Engineer: How does a binder pair with an exposed strand edge while satisfying both the greasy and the acidic side chains around it? Our target is a NifU N-terminal domain-containing protein of the NIF FeS cluster assembly system, from the Bacteroidota/Chlorobiota group.

Its sequence: MDETLFNDLNQMKQTEEDILRNIGYSDKALSMLAKHLNFGEMDNPDITLKYQSSCSDVLILYLKYDKERILDAKYEYIGCIGLEAAASALTEMIKGKTLQDALKINFQDVLSFLEGIPQSKYECIHLALTTLKEGIKIYENK

The starting 67-residue minibinder, our first parent sequence: QIPLNLTEEEFLARPDEYFRLLREQGRDSLALRGLSVRQYELPDGRFVAIVRRGDRVRVFVFPPDEQ

Modelled complex:
């Protein structure tokens, strides 16, 4: 292993955290981002929700669902780190919920779960909630 | 435009182009098909991108964008 590459990576991680914290990401949001919490495709999802915003950001949510409760949730996306934080939070918050309880999650619930993100990224929370709510509506109308 | 079916192999074949496309579209990150990409502008104008798949992490450093 190249010791120079390893040192550069550690410096880059510290620089990333300093930049994100300075612009308004909480320590909780940084911890979730560092873990890539809930990132990825899901094998045999029961529900797949996709939304593309007018600015061409994309969020995909994968749900494992037993017809009563959401057992697991994962996401993929194209956009910005604020969207990653919002999707990571929302997918964590919906685990164990019925679809109807998941629909009750609002903007302040997500922001509070994250313990704060920059105001310039609040639209990322709205996009994540829109993906979930419109996707559940479509799923239930099948 | 960045396709939703983009693979790690496709991304890493043209990393300069994909990172530039993200920045031109006002975007800095994606997570698709096991690939996680995040990029940052350093104070000196260089761009750093961190590309992750599973436990593999690659770091790219690019010169400043031309005007």
């Amino acid at each position: 292993m190249d010791e120079t590459l390893f040192n550069d990576l550690n410096q880059m991680k510290q620089t990333e955290e300093d930049i994100l914290r300075n612009i308004g990401y909480s320590d909780k949001a940084l911890s979730m981002l560092a873990k890539h919490l809930n990132f990825g495709e899901m094998d045999n999802p029961d529900i797949t929700l996709k939304y593309q915003s007018s600015c061409s950001d994309v969020l995909i949510l994968y749900l494992k669902y037993d017809k009563e409760r959401i057992l697991d949730a994962k996401y993929e996306y194209i956009g910005c780190i604020g969207l990653e934080a919002a999707a990571s939070a929302l997918t964590e918050m919906i685990k164990g919920k019925t679809l109807q309880d998941a629909l009750k999650i609002n903007f302040q619930d997500v922001l509070s779960f994250l313990e704060g993100i920059p105001q310039s990224k609040y639209e990322c929370i709205h996009l994540a909630l829109t993906t979930l709510k419109e996707g559940i509506k479509i799923y239930e109308n099948k | 435009q960045i396709p939703l079916n983009l693979t790690e192999e496709e991304f890493l074949a043209r990393p300069d182009e994909y990172f530039r496309l993200l920045r031109e579209q006002g975007r800095d990150s994606l997570a698709l098909r096991g690939l996680s990409v995040r990029q940052y502008e350093l104070p000196d104008g260089r761009f750093v991108a961190i590309v992750r798949r599973g436990d593999r992490v690659r770091v790219f450093v690019f010169p400043p964008d031309e005007q």

Analyst: All structures here are modeled, so every binding effect is a prediction, not a measurement.

Engineer: Binder Ala31, in the first strand, pairs backbones with target Tyr77 and touches target Phe39. Is Ala31Val likely to strengthen binding?

Analyst: No, probably neutral, so the parent sequence stays. Valine keeps the same partners.

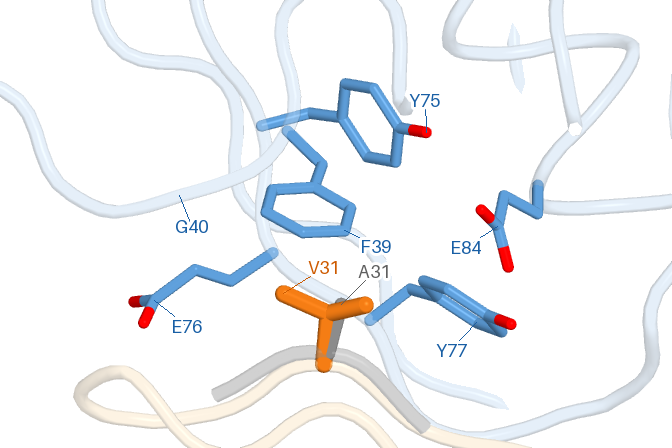
Ala31Val near target Phe39 and Tyr77, with the old side chain gray, the new orange and target residues blue. Here and below, any dashes link polar atoms that lie close in one sampled model; the discussion ignores those that don't recur across predictions.

Engineer: Binder Ile2 grazes target Ile78, Ser29 hydrogen-bonds to target Tyr77 and the Gly79–Ile81 backbone, and Tyr40 to target Glu16. Up, down or flat for Ile2Leu, Ser29Asp and Tyr40Arg together?

Analyst: Sharply down, as predicted, with no reliable pose. Aspartate may bury a charge in serine's snug site, but no substitution is isolated.

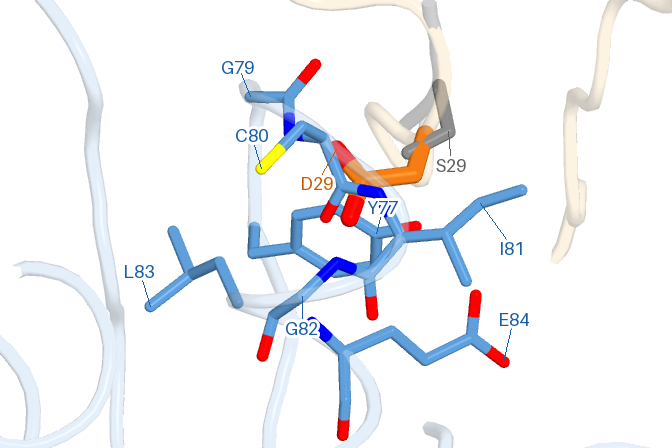
Ser29Asp, laid onto the parent's pose, near target Tyr77, Cys80 and Ile81.

Engineer: Binder Leu42 brushes target Thr15, and Arg52 rests against target His36. Is Ser29Asp with Leu42Glu and Arg52Gln a downgrade?

Analyst: Yes, a large predicted downgrade, again without a dependable pose. Ser29Asp is the common suspect in both steps.

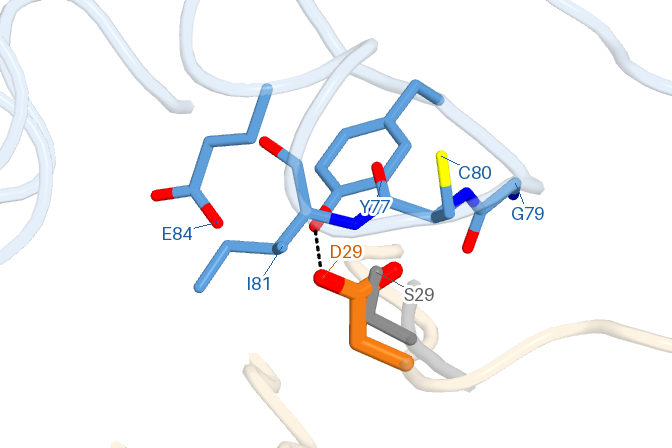
Ser29Asp near target Tyr77, Gly79 and Ile81.

Engineer: Binder loop residue Arg33 forms a salt bridge with target Glu41 and a backbone hydrogen bond to target Glu76. Should Arg33Tyr strengthen binding?

Analyst: No, it probably weakens it. The pose is too uncertain to show why.

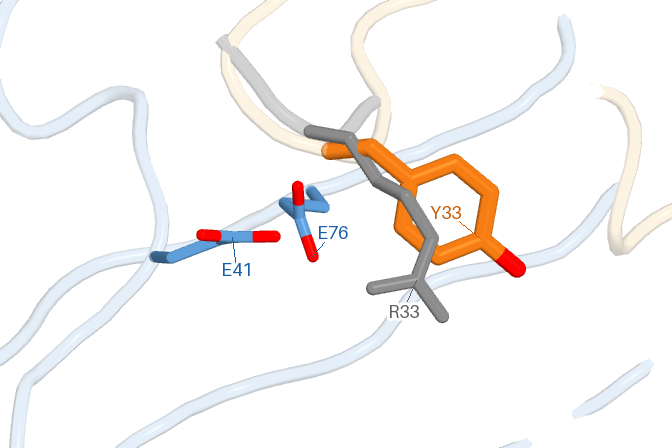
Arg33Tyr near target Glu41 and Glu76.

Engineer: Binder Leu32, in the first strand, touches target Ile78. Which way does Leu32Met move binding?

Analyst: Flat in the prediction, so leucine stays. Methionine also reaches target Glu76 and Tyr77, without apparent benefit.

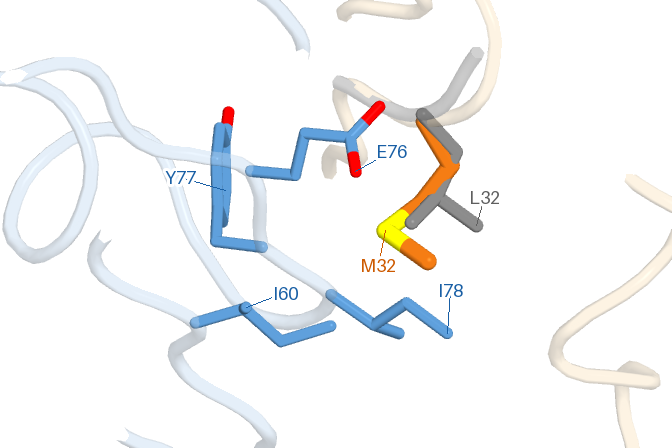
Leu32Met near target Glu76, Tyr77 and Ile78.

Engineer: Binder Leu30 also meets target Ile78, while Val48, in the third strand, meets target Met12. Is Leu30Phe with Val48Leu a downgrade?

Analyst: No, a large predicted upgrade, and the new parent sequence. Phe30 stays on target Ile78, and Leu48 reaches target Phe6 and Thr15. Larger hydrophobic groups may fill space better, though either substitution could be responsible.

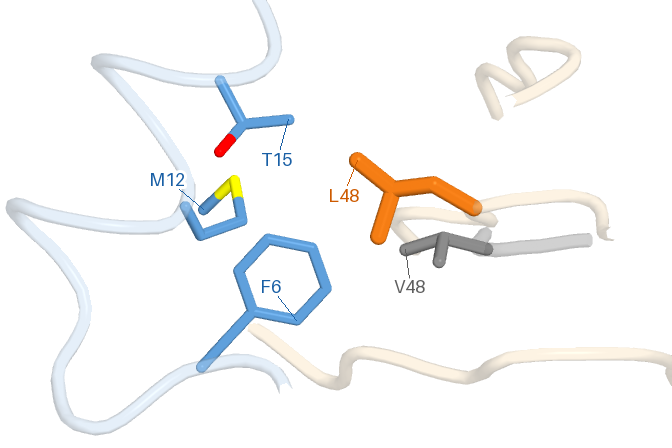
Val48Leu near target Phe6, Met12 and Thr15.

Engineer: Back to binder Arg33 and its bridge to target Glu41. Is Arg33Asn likely to strengthen binding?

Analyst: Yes, likely, and it joins the parent sequence. The backbone bond to target Glu76 survives, while the bridge and binder Ser29's bond to target Cys80 go. The bridge seems dispensable, and compact asparagine may suit this loop better than arginine or tyrosine.

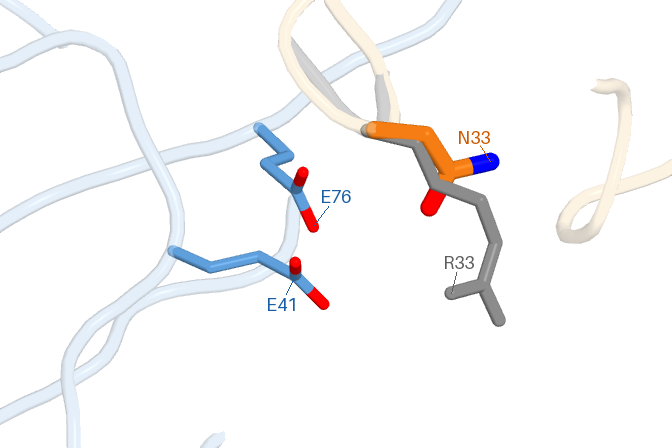
Arg33Asn near target Glu41 and Glu76.

Engineer: Binder Phe30 covers target Ile78, and Arg52 touches target His36. Up, down or flat for Phe30Trp with Arg52Ala?

Analyst: The prediction is far down. Trp30 still meets Ile78, but Ala52 loses His36, and binder Ile2 and Ile50 leave target Ile78 and Met12. Crowding by tryptophan or the missing arginine could explain it.

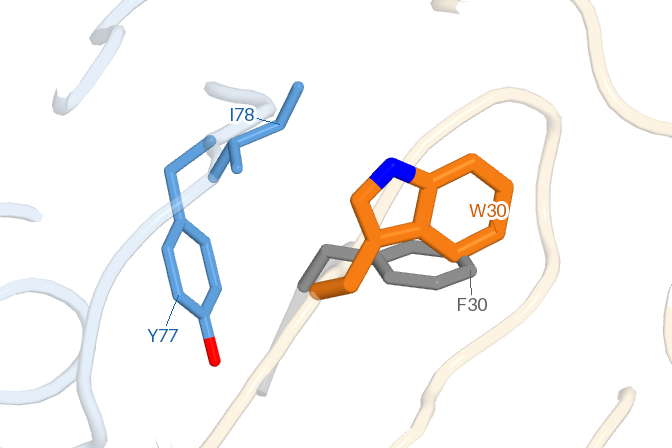
Phe30Trp near target Tyr77 and Ile78.

Engineer: Binder Gln25, in a helix, has no lasting target contact. Tyr40, in the second strand, hydrogen-bonds to target Glu16 and lies against target Ile19, Leu20 and Ile81. Is Gln25Arg with Tyr40Phe a downgrade?

Analyst: Yes, a large one in the model. Phenylalanine keeps the packing but lacks the hydroxyl that bonds to Glu16. That loss is the likelier cause, although Gln25Arg may contribute.

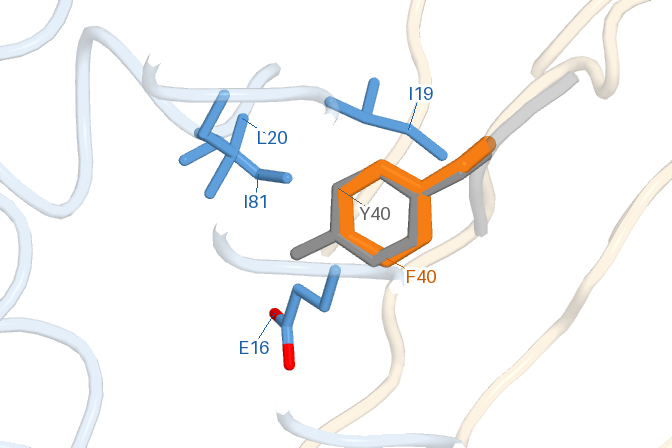
Tyr40Phe near target Glu16, Ile19, Leu20 and Ile81.

Engineer: Binder Asp28 engages target Gly79, Cys80 and Ile81, Ala31 pairs with target Tyr77, and Asn33 bonds to target Glu76. Would Asp28Phe, Ala31Tyr and Asn33Lys together strengthen binding?

Analyst: No, they probably weaken it greatly. Tyr31 adds target Gly40 and Glu76, and Lys33 keeps the backbone bond, but Phe28 loses Cys80 and Ile81. The added bulk may not repay that loss.

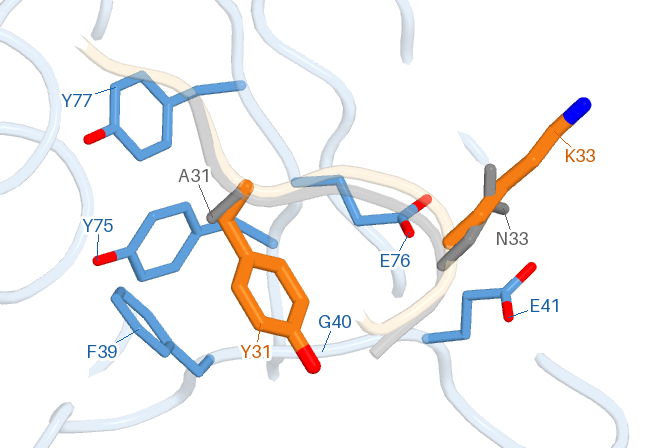
Ala31Tyr and Asn33Lys near target Phe39, Glu41 and Glu76.

Engineer: Binder Arg38, in the second strand, forms salt bridges with target Glu16 and Glu84 and hydrogen-bonds to the target's His36 and Leu33 backbone. Binder Ile50 touches target Met12 and Glu16. Which way for Arg38Leu with Ile50Phe?

Analyst: Predicted binding falls steeply, with no trustworthy pose. Leucine cannot replace that polar network, a plausible cause, though phenylalanine may also crowd.

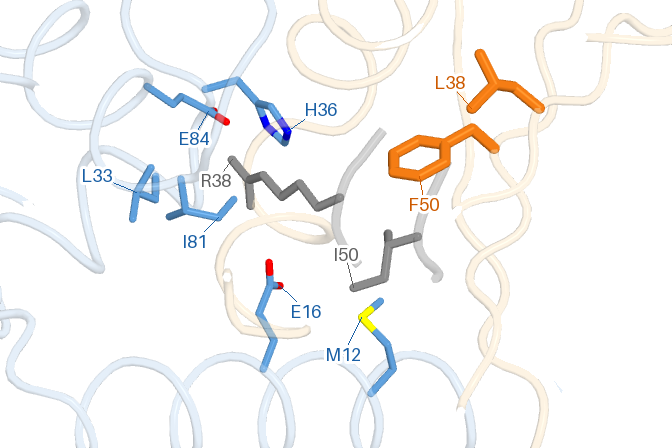
Arg38Leu and Ile50Phe, laid onto the parent's pose, near target Met12, Glu16 and Glu84.

Engineer: Binder Phe19 has no stable target contact, and Leu32 touches target Ile78. Binder loop residue Arg27 bridges to target Asp57 and bonds to the target's Cys55 and Ser56 backbone. Are Phe19Ala, Arg27Gln and Leu32Val together a downgrade?

Analyst: No, a predicted upgrade, and all enter the parent sequence. Gln27 hydrogen-bonds to target Ser56 and Asp57, Val32 keeps Ile78, and binder Leu4 gains target Ile60. A neutral partner apparently suffices for Asp57, but the credit cannot be divided.

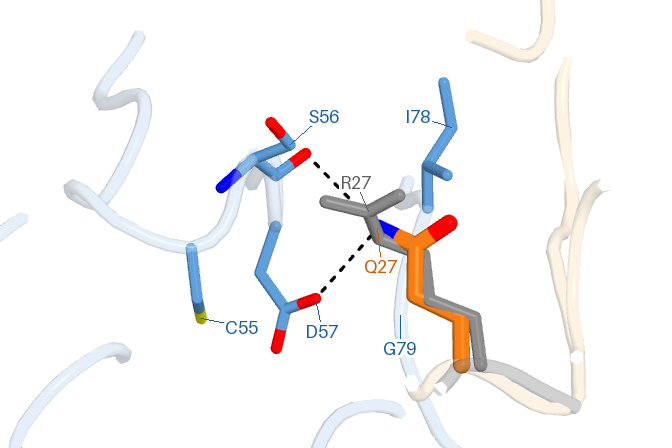
Arg27Gln near target Cys55, Ser56 and Asp57.

Engineer: Binder Asn33 bonds to target Glu76, Gly34 skims target Phe39 and Glu76, and Arg38 holds target Glu16 and Glu84. Are Asn33Val, Gly34Met and Arg38Thr likely to strengthen binding?

Analyst: No, they probably weaken it severely, and the pose is uncertain. Losing Arg38 is again suspect, although the loop substitutions could strain the backbone.

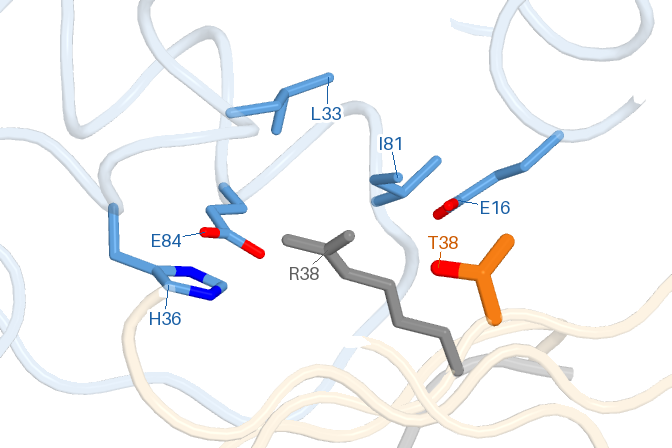
Arg38Thr near target Glu16, His36 and Glu84.

Engineer: Binder Phe30 and Ala31 lie against target Ile78 and Tyr77, and Leu42 grazes target Ile19. Up, down or flat for Phe30Tyr, Ala31Val and Leu42Ile?

Analyst: Far down in the model. Tyr30 and Val31 keep their partners, but Ile42 loses contact, and binder Leu4 and Leu48 leave target Ile60 and Met12. Ala31Val alone looks neutral, so suspicion falls on the new hydroxyl or Ile42.

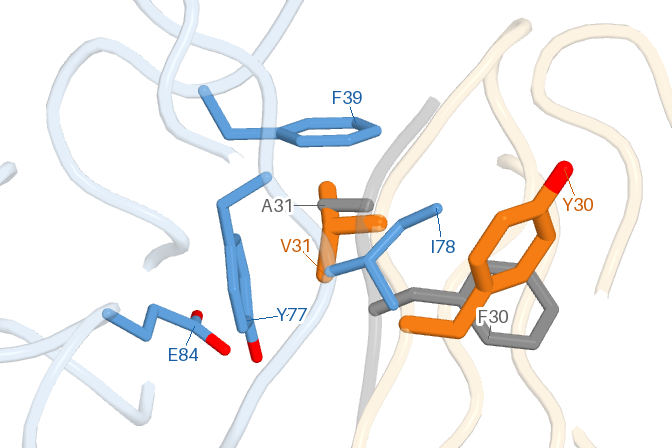
Ala31Val and Phe30Tyr near target Phe39, Tyr77 and Ile78.

Engineer: Binder Ile50, in the third strand, now rests on target Glu16. Is Ile50Met a downgrade?

Analyst: No, the predicted move is essentially lateral, so isoleucine stays. Methionine swaps Glu16 for target Met12 and Lys13, apparently an even trade.

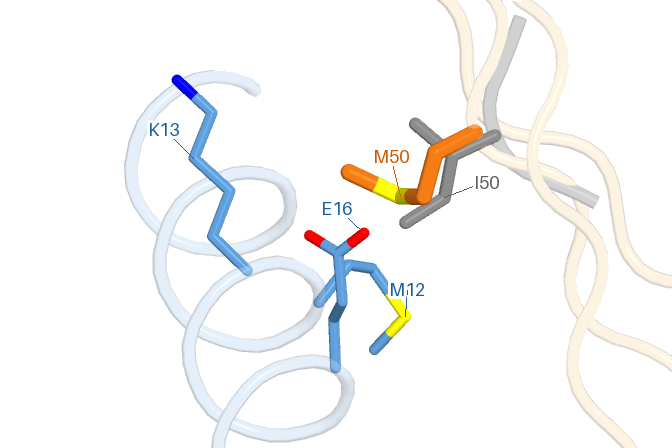
Ile50Met near target Met12, Lys13 and Glu16.

Engineer: Binder loop residue Leu4 touches target Ile60 and Ile78, sharing the latter with Phe30. Should Leu4Ser with Phe30Tyr strengthen binding?

Analyst: No, it probably weakens it greatly. Tyr30 keeps Ile78, but Ser4 loses contact, and binder Gln27 and Asp28 lose bonds to target Asp57 and Ile81. Lost hydrophobic cover may matter, as may Tyr30, present in an earlier losing step.

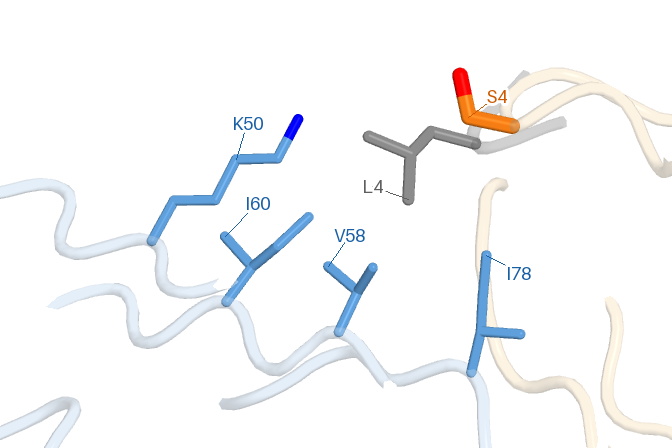
Leu4Ser near target Val58, Ile60 and Ile78.

Engineer: Which design comes out best?

Analyst: The one carrying Phe19Ala, Arg27Gln, Leu30Phe, Leu32Val, Arg33Asn and Val48Leu. It is predicted to bind far better than the start, with a confidently modeled interface.

Its sequence: QIPLNLTEEEFLARPDEYARLLREQGQDSFAVNGLSVRQYELPDGRFLAIVRRGDRVRVFVFPPDEQ

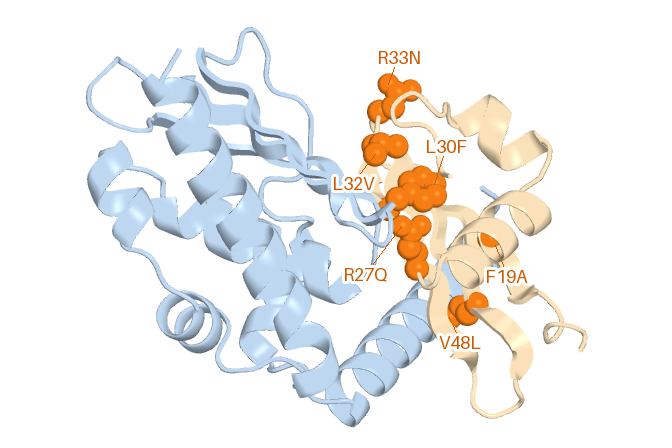
The final complex, with the target pale blue, the binder pale orange and side chains that differ from the start as orange spheres.

Engineer: What does this target want from a binder?

Analyst: The predictions favor binder residues 28–33 running along target Glu76–Ile81, with small polar Asp28 and Ser29 and a compact Asn33. They favor binder Leu4, Phe30 and Val32 as hydrophobic cover for target Ile78, and Leu48 near target Met12. For the acidic groups, they favor binder Arg38 between target Glu16 and Glu84, the Tyr40 hydroxyl on Glu16, and Gln27 beside target Asp57.

They disfavor tyrosine at binder position 33. Judging from combined substitutions only, they also disfavor aspartate at 29, tyrosine or tryptophan at 30, phenylalanine at 28, serine at 4, and replacing Arg38 or Tyr40.